# Shaping a minibinder against a Bacteroidota monooxygenase

The target is a protein from a Bacteroidota bacterium, annotated as an antibiotic biosynthesis monooxygenase; the sequence used may be just one domain of it.

Target sequence: MISRLVKMTFDPLKVEEFLRIFEENAEKIRSFPGCKHLELLHSCEFSNILFTFSLWESHENLDEYRASELFVTVWLQTKKLFSAPAEAWSLNKKWPHADNLTKKVKN

The starting design is a helical minibinder of 84 residues: GDKLSAQYFKLMADHYLEDAEEAAEEAESEEEYEEAFGELAEDALETFQDYIAWNPRADEKAAKKYFNLFLKDGKKLLKKLLSR

Backbone model:
Amino acid sequence: MISRLVKMTFDPLKVEEFLRIFEENAEKIRSFPGCKHLELLHSCEFSNILFTFSLWESHENLDEYRASELFVTVWLQTKKLFSAPAEAWSLNKKWPHADNLTKKVKN
Amino acid sequence: GDKLSAQYFKLMADHYLEDAEEAAEEAESEEEYEEAFGELAEDALETFQDYIAWNPRADEKAAKKYFNLFLKDGKKLLKKLLSR
């Protein structure tokens, strides 16, 4: 399971346009093969800073998404609205442990 | 190289060329198009370099290929429009 975090810094006048683009595409992204979670987060401190947080079954699934027409189309529309370069991270969960419920090592 | 990264570079180049086609249709002069295309080319280069920076397995030969095709095709657009 890969956690993907993307920080986007928008022109303040264009945040509503981004929200519309995301709303139009969120279900398609969430339904993309290997996507297990998708959420949009708004900074509490800065009205023009938003994050997407998503979960992907594998690095390969995330790579397939990022090489898709869906991603390319949405990204190019979104990038035009930025006031600073985006930042992104692919992350492994360190806590809680991925197997703390049912994924214990067999005896 | 990595087939997924080659696909990414092709798709991005195709979209940048579509933007160049729109700029050529909207431009009122050769100079206006050349400025708009220069900005698209700078943005496309950044987009390709960002992908390479984040993906160690990226097919850099494919990146060079599709970026150069984009440049070549974008430069031809002015000639096509002037010949009409």

The site lies mainly on a helical stretch of the target from His59 to Lys79, where the nonpolar Ala67, Phe71, Val72, Trp75 and Leu76 sit among charged residues such as Asp63, Arg66, Glu69 and Lys79. Beside it are the loop residue Ala86 and the strand residues Arg4, Glu87 and Ala88. The binder faces this surface with its first two helices.

All complexes described here are computer models, and every binding outcome is a prediction drawn from them, not a measurement. Each variant is made from the running best, initially the starting design, and compared with it. Substitutions always refer to the binder.

## The binder's second helix

Is it correct to say that the W54M variant outperforms the starting design in predicted binding? Correct, and by a wide margin. Near the end of the binder's second helix, Trp54 rests only on the target's Ala88, whereas Met54 also reaches Trp75, Ala86 and Glu87. A slim, flexible side chain probably settles into this nonpolar niche more readily than a rigid indole ring. W54M is carried forward.

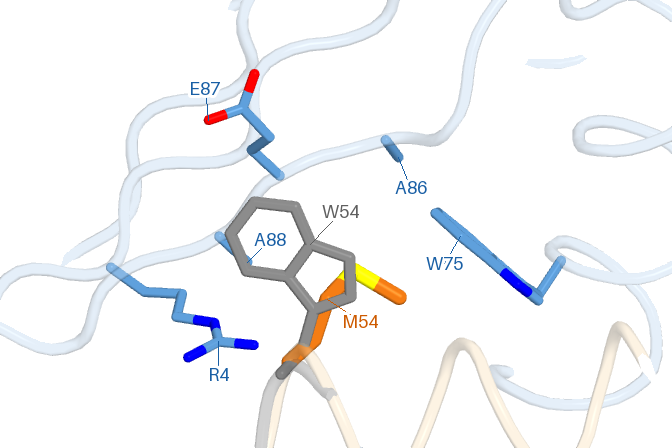
Close-up of W54M near target Arg4, Trp75, Ala86, Glu87 and Ala88, with the old binder laid onto the new pose, the old side chain gray, the new one orange and target residues blue. Only one of the repeated predictions is pictured each time, with dashes for its possible hydrogen bonds; a bond that most other predictions lack is treated as absent in the text.

Is the effect of T47D on predicted affinity positive, negative, or null? Strongly negative. The binder's Thr47, in the second helix, lies against the target's Lys79 and hydrogen bonds to it. Asp47 forms a salt bridge instead, but the binder's Asp43 loses its own bridge to that lysine, and Met54 slips off the target's Glu87. The new carboxylate may simply compete for a charge that already has a partner. Thr47 stays.

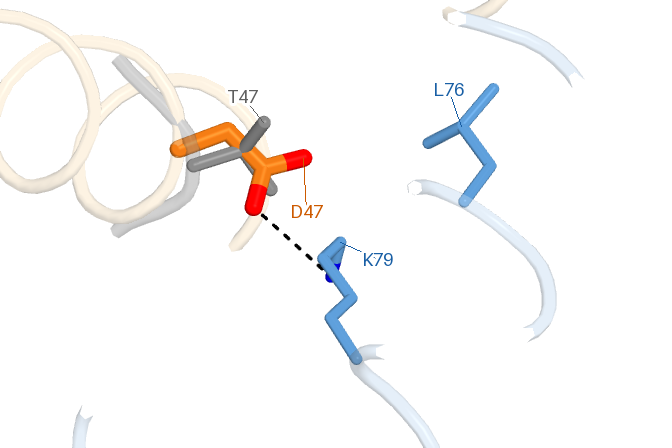
Close-up of T47D with target Leu76 and Lys79.

## The middle of the binder's first helix

Is the Y8R variant predicted to bind less well than the running best? Yes, much less well. The binder's Tyr8 lies on the target's Phe71 and Val72, and with arginine in its place the model finds no reliable arrangement of the complex. Putting a charge against this nonpolar patch is likely to be costly, so the substitution is dropped.

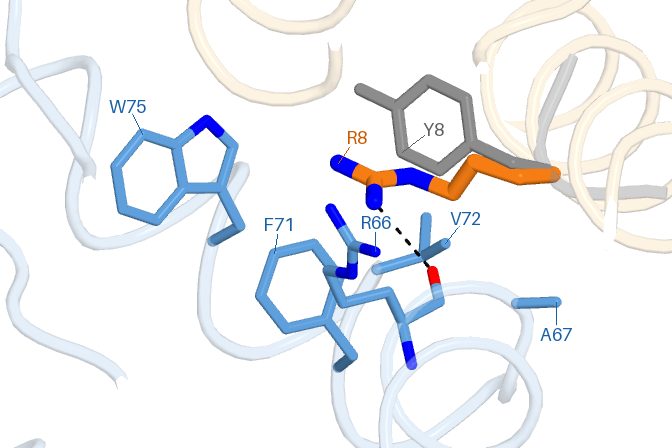
Close-up of Y8R with target Arg66, Ala67, Phe71, Val72 and Trp75.

Judge the Y8F variant: does predicted binding drop? Yes, it drops steeply. Phenylalanine keeps the ring's contacts with the target's Phe71 and Val72. Elsewhere, binder Leu11 leaves target Ser68 and binder His15 stops resting on target Glu69, while binder Arg57 gains a salt bridge to target Asp63. The tyrosine hydroxyl may help seat the helix, though the contacts do not explain so large a loss. Tyr8 remains.

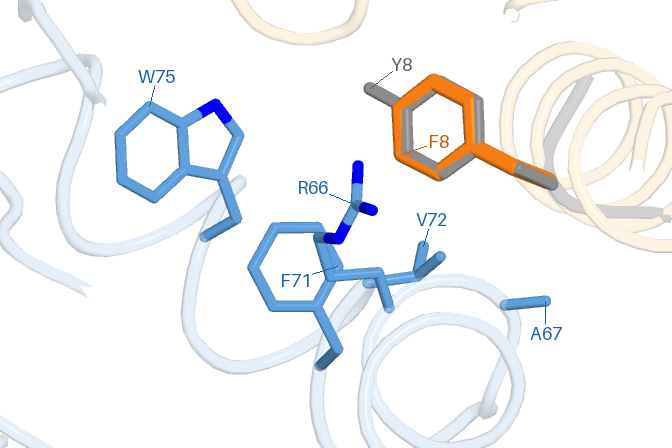
Close-up of Y8F with target Arg66, Ala67, Phe71, Val72 and Trp75.

What is your verdict on L11I: a help, a hindrance, or neither for predicted binding? A hindrance. The binder's Leu11 spans the target's Ser68 and Val72, but Ile11 reaches only Val72. Binder His15 again loses its packing against target Glu69, and the bridge from binder Arg57 to target Asp63 appears again. Isoleucine branches closer to the backbone, which probably gives it the wrong shape to cover the same surface. Leucine is kept.

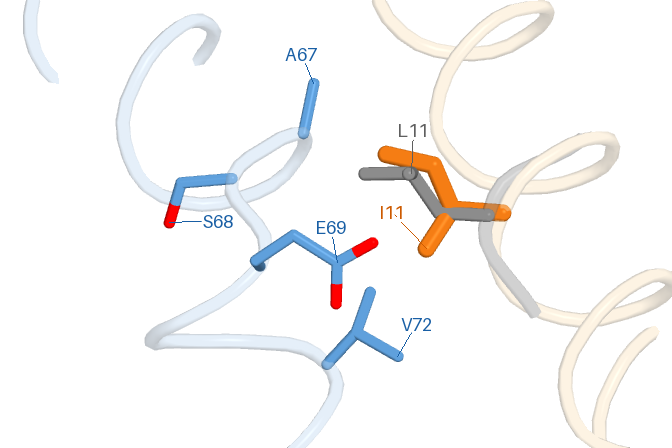
Close-up of L11I with target Ala67, Ser68, Glu69 and Val72.

## The rim of the interface

Is it correct to say that L4K+M54W outperforms the running best in predicted binding? Incorrect; it is about on par. At the start of the first helix, Lys4 keeps leucine's contacts with the target's Asp63 and Glu64 but gives up Ala67. Trp54 this time reaches the same target residues as methionine. Binder Tyr8, Met12 and Glu46 pick up packing, while Thr47 loses its hydrogen bond to target Lys79.

A lysine beside acidic residues could offset a cost from restoring tryptophan, but no salt bridge from it appears and the two effects cannot be separated. Neither substitution is adopted.

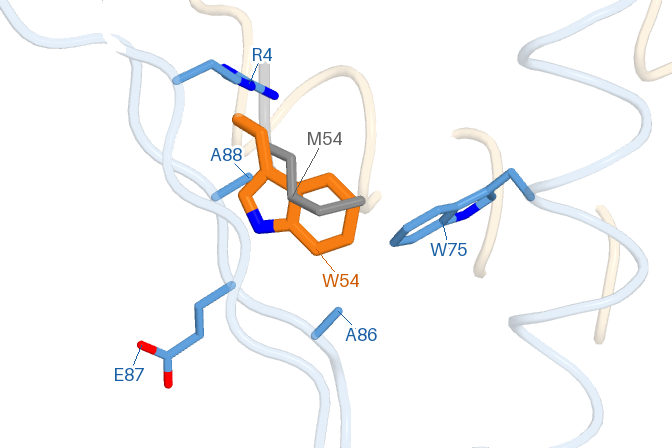
Close-up of M54W, from L4K+M54W, with target Arg4, Trp75, Ala86, Glu87 and Ala88.

Is the expected effect of D50F on affinity positive, negative, or null? Negative, and large. Asp50, in the binder's second helix, has no lasting contact with the target, yet the phenylalanine variant yields no trustworthy pose. The contacts offer no explanation, although a bulky ring might crowd the edge of the interface. Asp50 is retained.

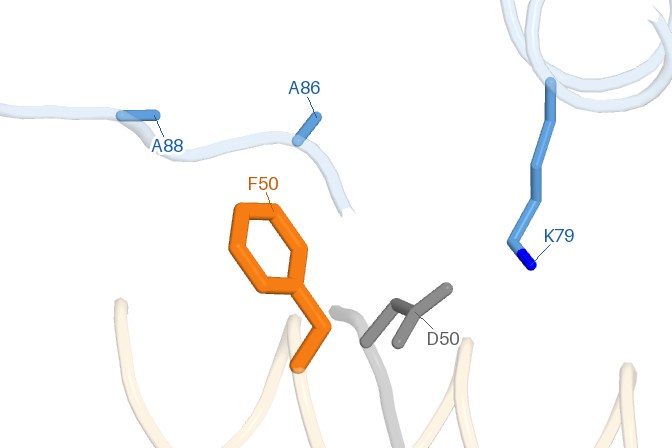
Close-up of D50F with target Lys79, Ala86 and Ala88.

## Along the binder's first helix

Is the Y8Q variant expected to bind less well than the running best? Yes, far less well. Tyrosine's contacts with the target's Phe71 and Val72 give way to an uncertain pose. Glutamine is polar but has no ring, and phenylalanine has the ring but no hydroxyl. Together with the arginine result, this suggests that the position needs the whole tyrosine, which stays.

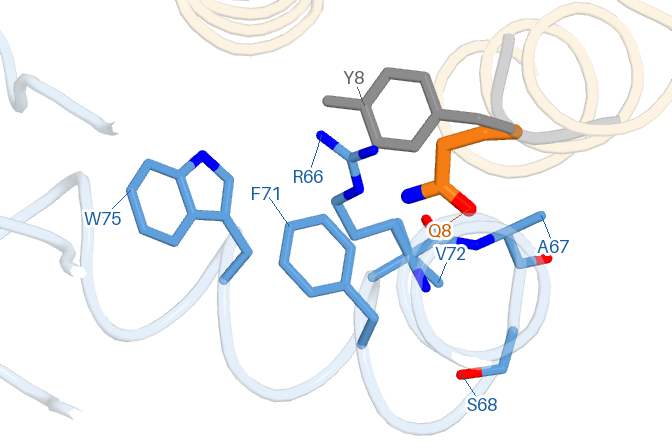
Close-up of Y8Q with target Arg66, Ala67, Ser68, Phe71, Val72 and Trp75.

Judge the Q7V+D14N variant: does modelled binding drop? No, it climbs. The binder's Gln7 touches the target's Ala67 and hydrogen bonds to its backbone; Val7 keeps the touch without the bond. Neither Asp14 nor Asn14 makes a steady target contact, and binder His15 stops packing against target Glu69.

Valine may suit the small nonpolar alanine, and removing a negative charge may ease the approach to the target's acidic residues. The contacts do not settle which matters. Both substitutions join the running best.

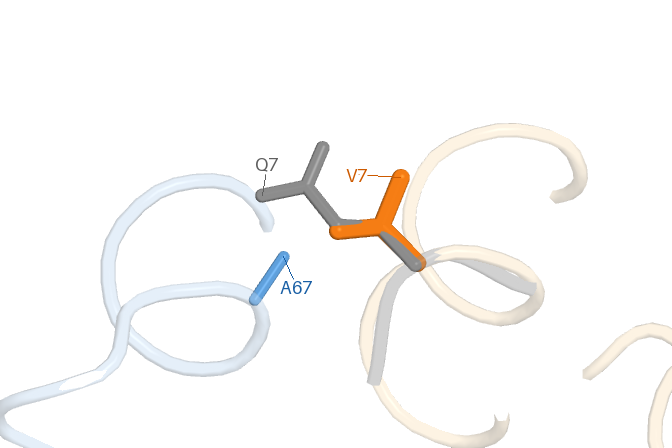
Close-up of Q7V, from Q7V+D14N, with target Ala67.

Would you call V7W+R57T a help, a hindrance, or neither for predicted binding? A serious hindrance. In the running best, Val7 sits on the target's Ala67, and Arg57, in the loop after the second helix, forms a salt bridge with the target's Asp63. The variant cannot be placed with confidence. Tryptophan may be too large, the lost charge pair may matter, or both. Neither change is kept.

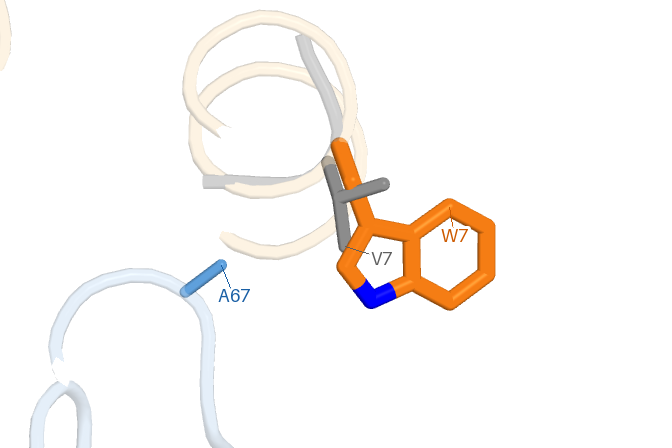
Close-up of V7W, from V7W+R57T, with target Ala67.

Is it correct to say that V7Q+M54W outperforms the running best in predicted binding? Incorrect; it falls far short. Gln7 recovers its hydrogen bond to the backbone of target Ala67, and binder Tyr8 gains contact with that alanine. In the running best, however, Met54 hydrogen bonds through its backbone to the target's Arg4. Trp54 loses this bond along with Trp75 and Glu87, keeping only Ala86 and Ala88. Next door, binder Asn55 loses its hydrogen bond to target Arg4 and its contact with target Arg66.

The losses cluster around position 54, which fits the idea that tryptophan settles there less reliably, though V7Q may share the blame. Val7 and Met54 stay.

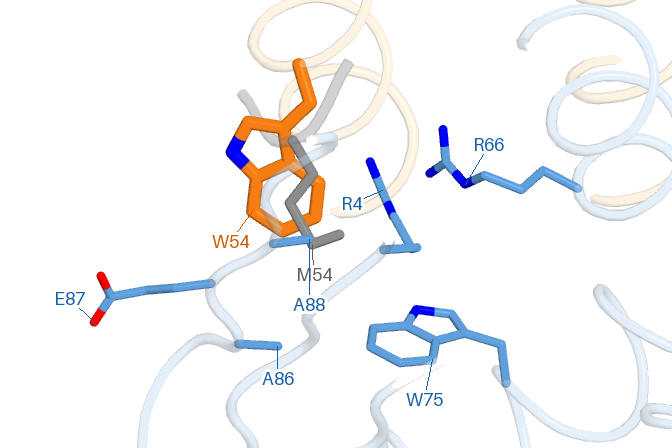
Close-up of M54W, from V7Q+M54W, with target Arg4, Arg66, Trp75, Ala86, Glu87 and Ala88.

Is the effect of Y16N on computed affinity positive, negative, or null? Sharply negative. The binder's Tyr16 leans on the target's Leu76, and the asparagine variant has no dependable pose. A short polar side chain probably cannot cover the leucine as an aromatic ring does, and asparagine is also a poor helix former. Tyrosine is retained.

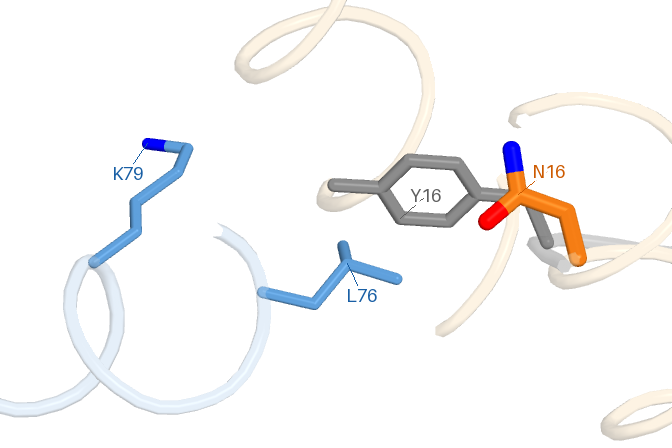
Close-up of Y16N with target Leu76 and Lys79.

Is the L4F+Y16N variant predicted to bind less well than the running best? Yes, by a long way. Before the change, binder Leu4 touches the target's Asp63, Glu64 and Ala67, and Tyr16 covers its Leu76; afterwards the placement is uncertain. Y16N does this on its own, so the result says little about phenylalanine at position 4. Both substitutions are set aside.

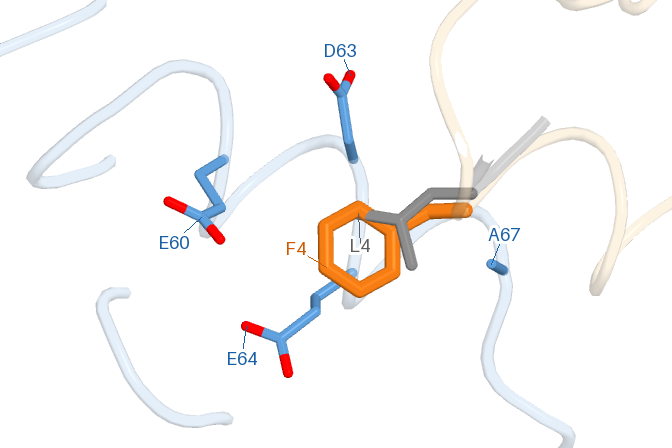
Close-up of L4F, from L4F+Y16N, with target Glu60, Asp63, Glu64 and Ala67.

## The two helices across the target's helical face

Judge the Y51F variant: does predicted binding drop? No, it rises. Tyrosine and phenylalanine at this second-helix position both lie against the target's Arg66, and the only other difference is that binder Leu4 leaves target Ala67. The contacts do not account for the gain, but a hydroxyl with no partner may be costly to bury. The same swap is thus predicted to help here and hurt at position 8. Y51F is carried forward.

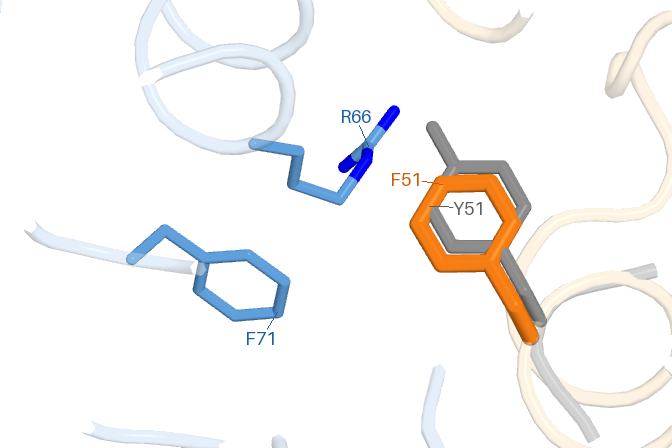
Close-up of Y51F with target Arg66 and Phe71.

What is your verdict on A13M: a help, a hindrance, or neither for modelled binding? A major hindrance. Ala13, in the binder's first helix, makes no steady contact with the target, yet methionine there leaves the complex without a convincing pose. Interface contacts cannot explain this; the larger side chain may disturb the binder's own packing. Alanine stays.

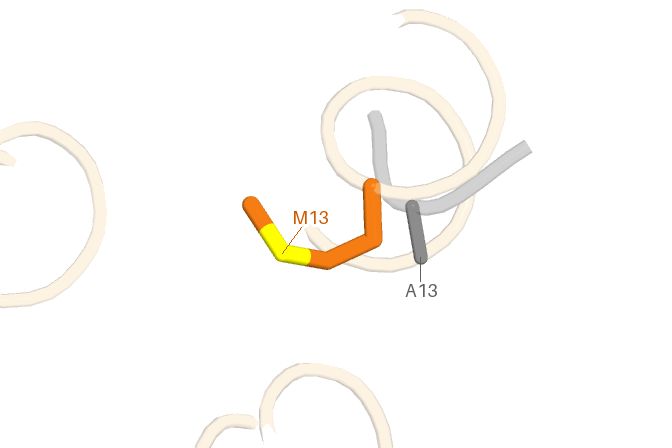
Close-up of A13M, with no target residue near enough to be drawn.

Is it correct to say that L4I+L11A outperforms the running best in predicted binding? Incorrect; it underperforms badly. Ile4 touches the target's Asp63 and Glu64 just as leucine does. Leu11 by now covers the target's Ser68, Glu69 and Val72, whereas Ala11 only grazes Val72. A new salt bridge from binder Glu46 to target Lys79 does not make up the difference. Lost packing at position 11 is the likelier cause, in line with L11I, although L4I is not tested alone. Both leucines remain.

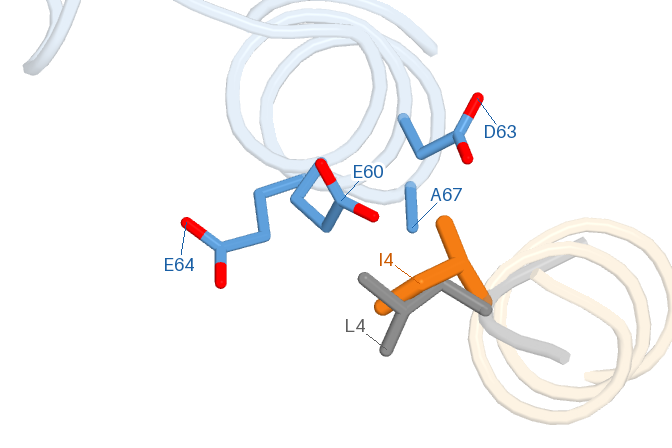
Close-up of L4I, from L4I+L11A, with target Glu60, Asp63, Glu64 and Ala67.

Is the effect of L4F+M12L on predicted affinity positive, negative, or null? Negative. Phe4 preserves the contacts with the target's Asp63 and Glu64. The binder's Met12 spans the target's Val72 and Leu76, but Leu12 touches only Leu76, and binder Glu46 again pairs with target Lys79. Methionine's longer reach may be what is missed, though an aromatic ring beside acidic residues could also contribute. Neither substitution is taken up.

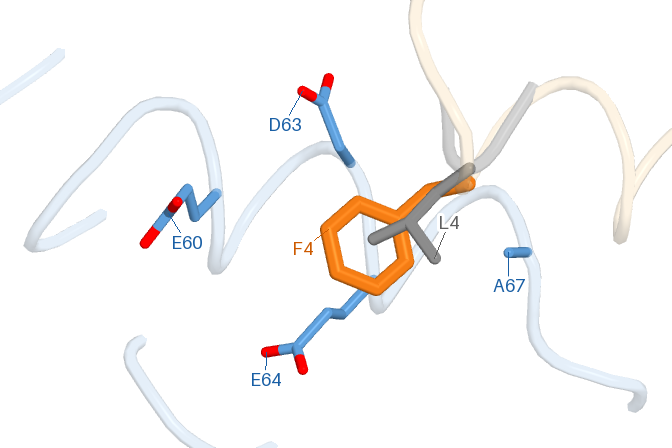
Close-up of L4F, from L4F+M12L, with target Glu60, Asp63, Glu64 and Ala67.

Is the T47Q variant expected to bind less well than the running best? Yes, less well. Gln47 still touches the target's Lys79 but lacks threonine's hydrogen bond to it. The lysine now pairs with binder Glu46 and Asp50 and no longer with Asp43. Both replacements for Thr47 lose the hydrogen bond and the Asp43 bridge, which suggests that threonine holds the lysine in a favorable position. Thr47 is kept.

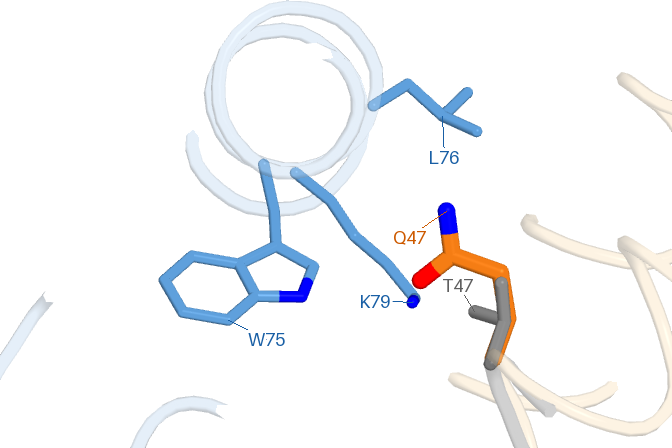
Close-up of T47Q with target Trp75, Leu76 and Lys79.

## The resulting complex

The best design overall is Q7V+D14N+Y51F+W54M. It is predicted to bind far better than the starting design, and its interface is modelled with confidence.

Final sequence: GDKLSAVYFKLMANHYLEDAEEAAEEAESEEEYEEAFGELAEDALETFQDFIAMNPRADEKAAKKYFNLFLKDGKKLLKKLLSR

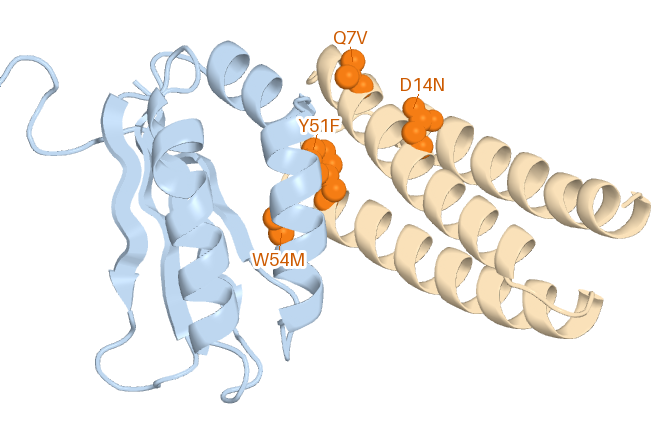
The whole final complex, with the target pale blue, the binder pale orange and the side chains that differ from the start shown as orange spheres.

## What the target wants from a binder

The predictions favor a first helix that covers the target's Phe71, Val72 and Leu76 with well-fitted side chains: tyrosine at binder position 8, leucine at 11 and a large ring such as tyrosine at 16. Methionine at 12 probably belongs with them. Valine at 7, against target Ala67, is favored together with asparagine at 14, though their shares are unknown. Position 4 is less clear, since it changes only alongside other substitutions.

On the second helix, the predictions favor a flexible methionine at 54, against the target's Trp75 and Ala86 to Ala88, and phenylalanine at 51, against its Arg66. Binder Thr47 and Asp43 are the preferred partners for target Lys79. In the final model, polar links surround this packing: binder His15 with target Glu69, Asn55 with target Arg4 and Arg66, Arg57 with target Asp63, and Asp2 with target Arg66. Binder Asp2 and Arg57 each also sit near a like charge.

The predictions argue against replacing Tyr8, even with phenylalanine, against shrinking the side chains at 11 or 16, and against adding bulk at 13 or 50, although neither steadily touches the target. They also give no reason to trade the Thr47 hydrogen bond for other salt bridges to the target's Lys79.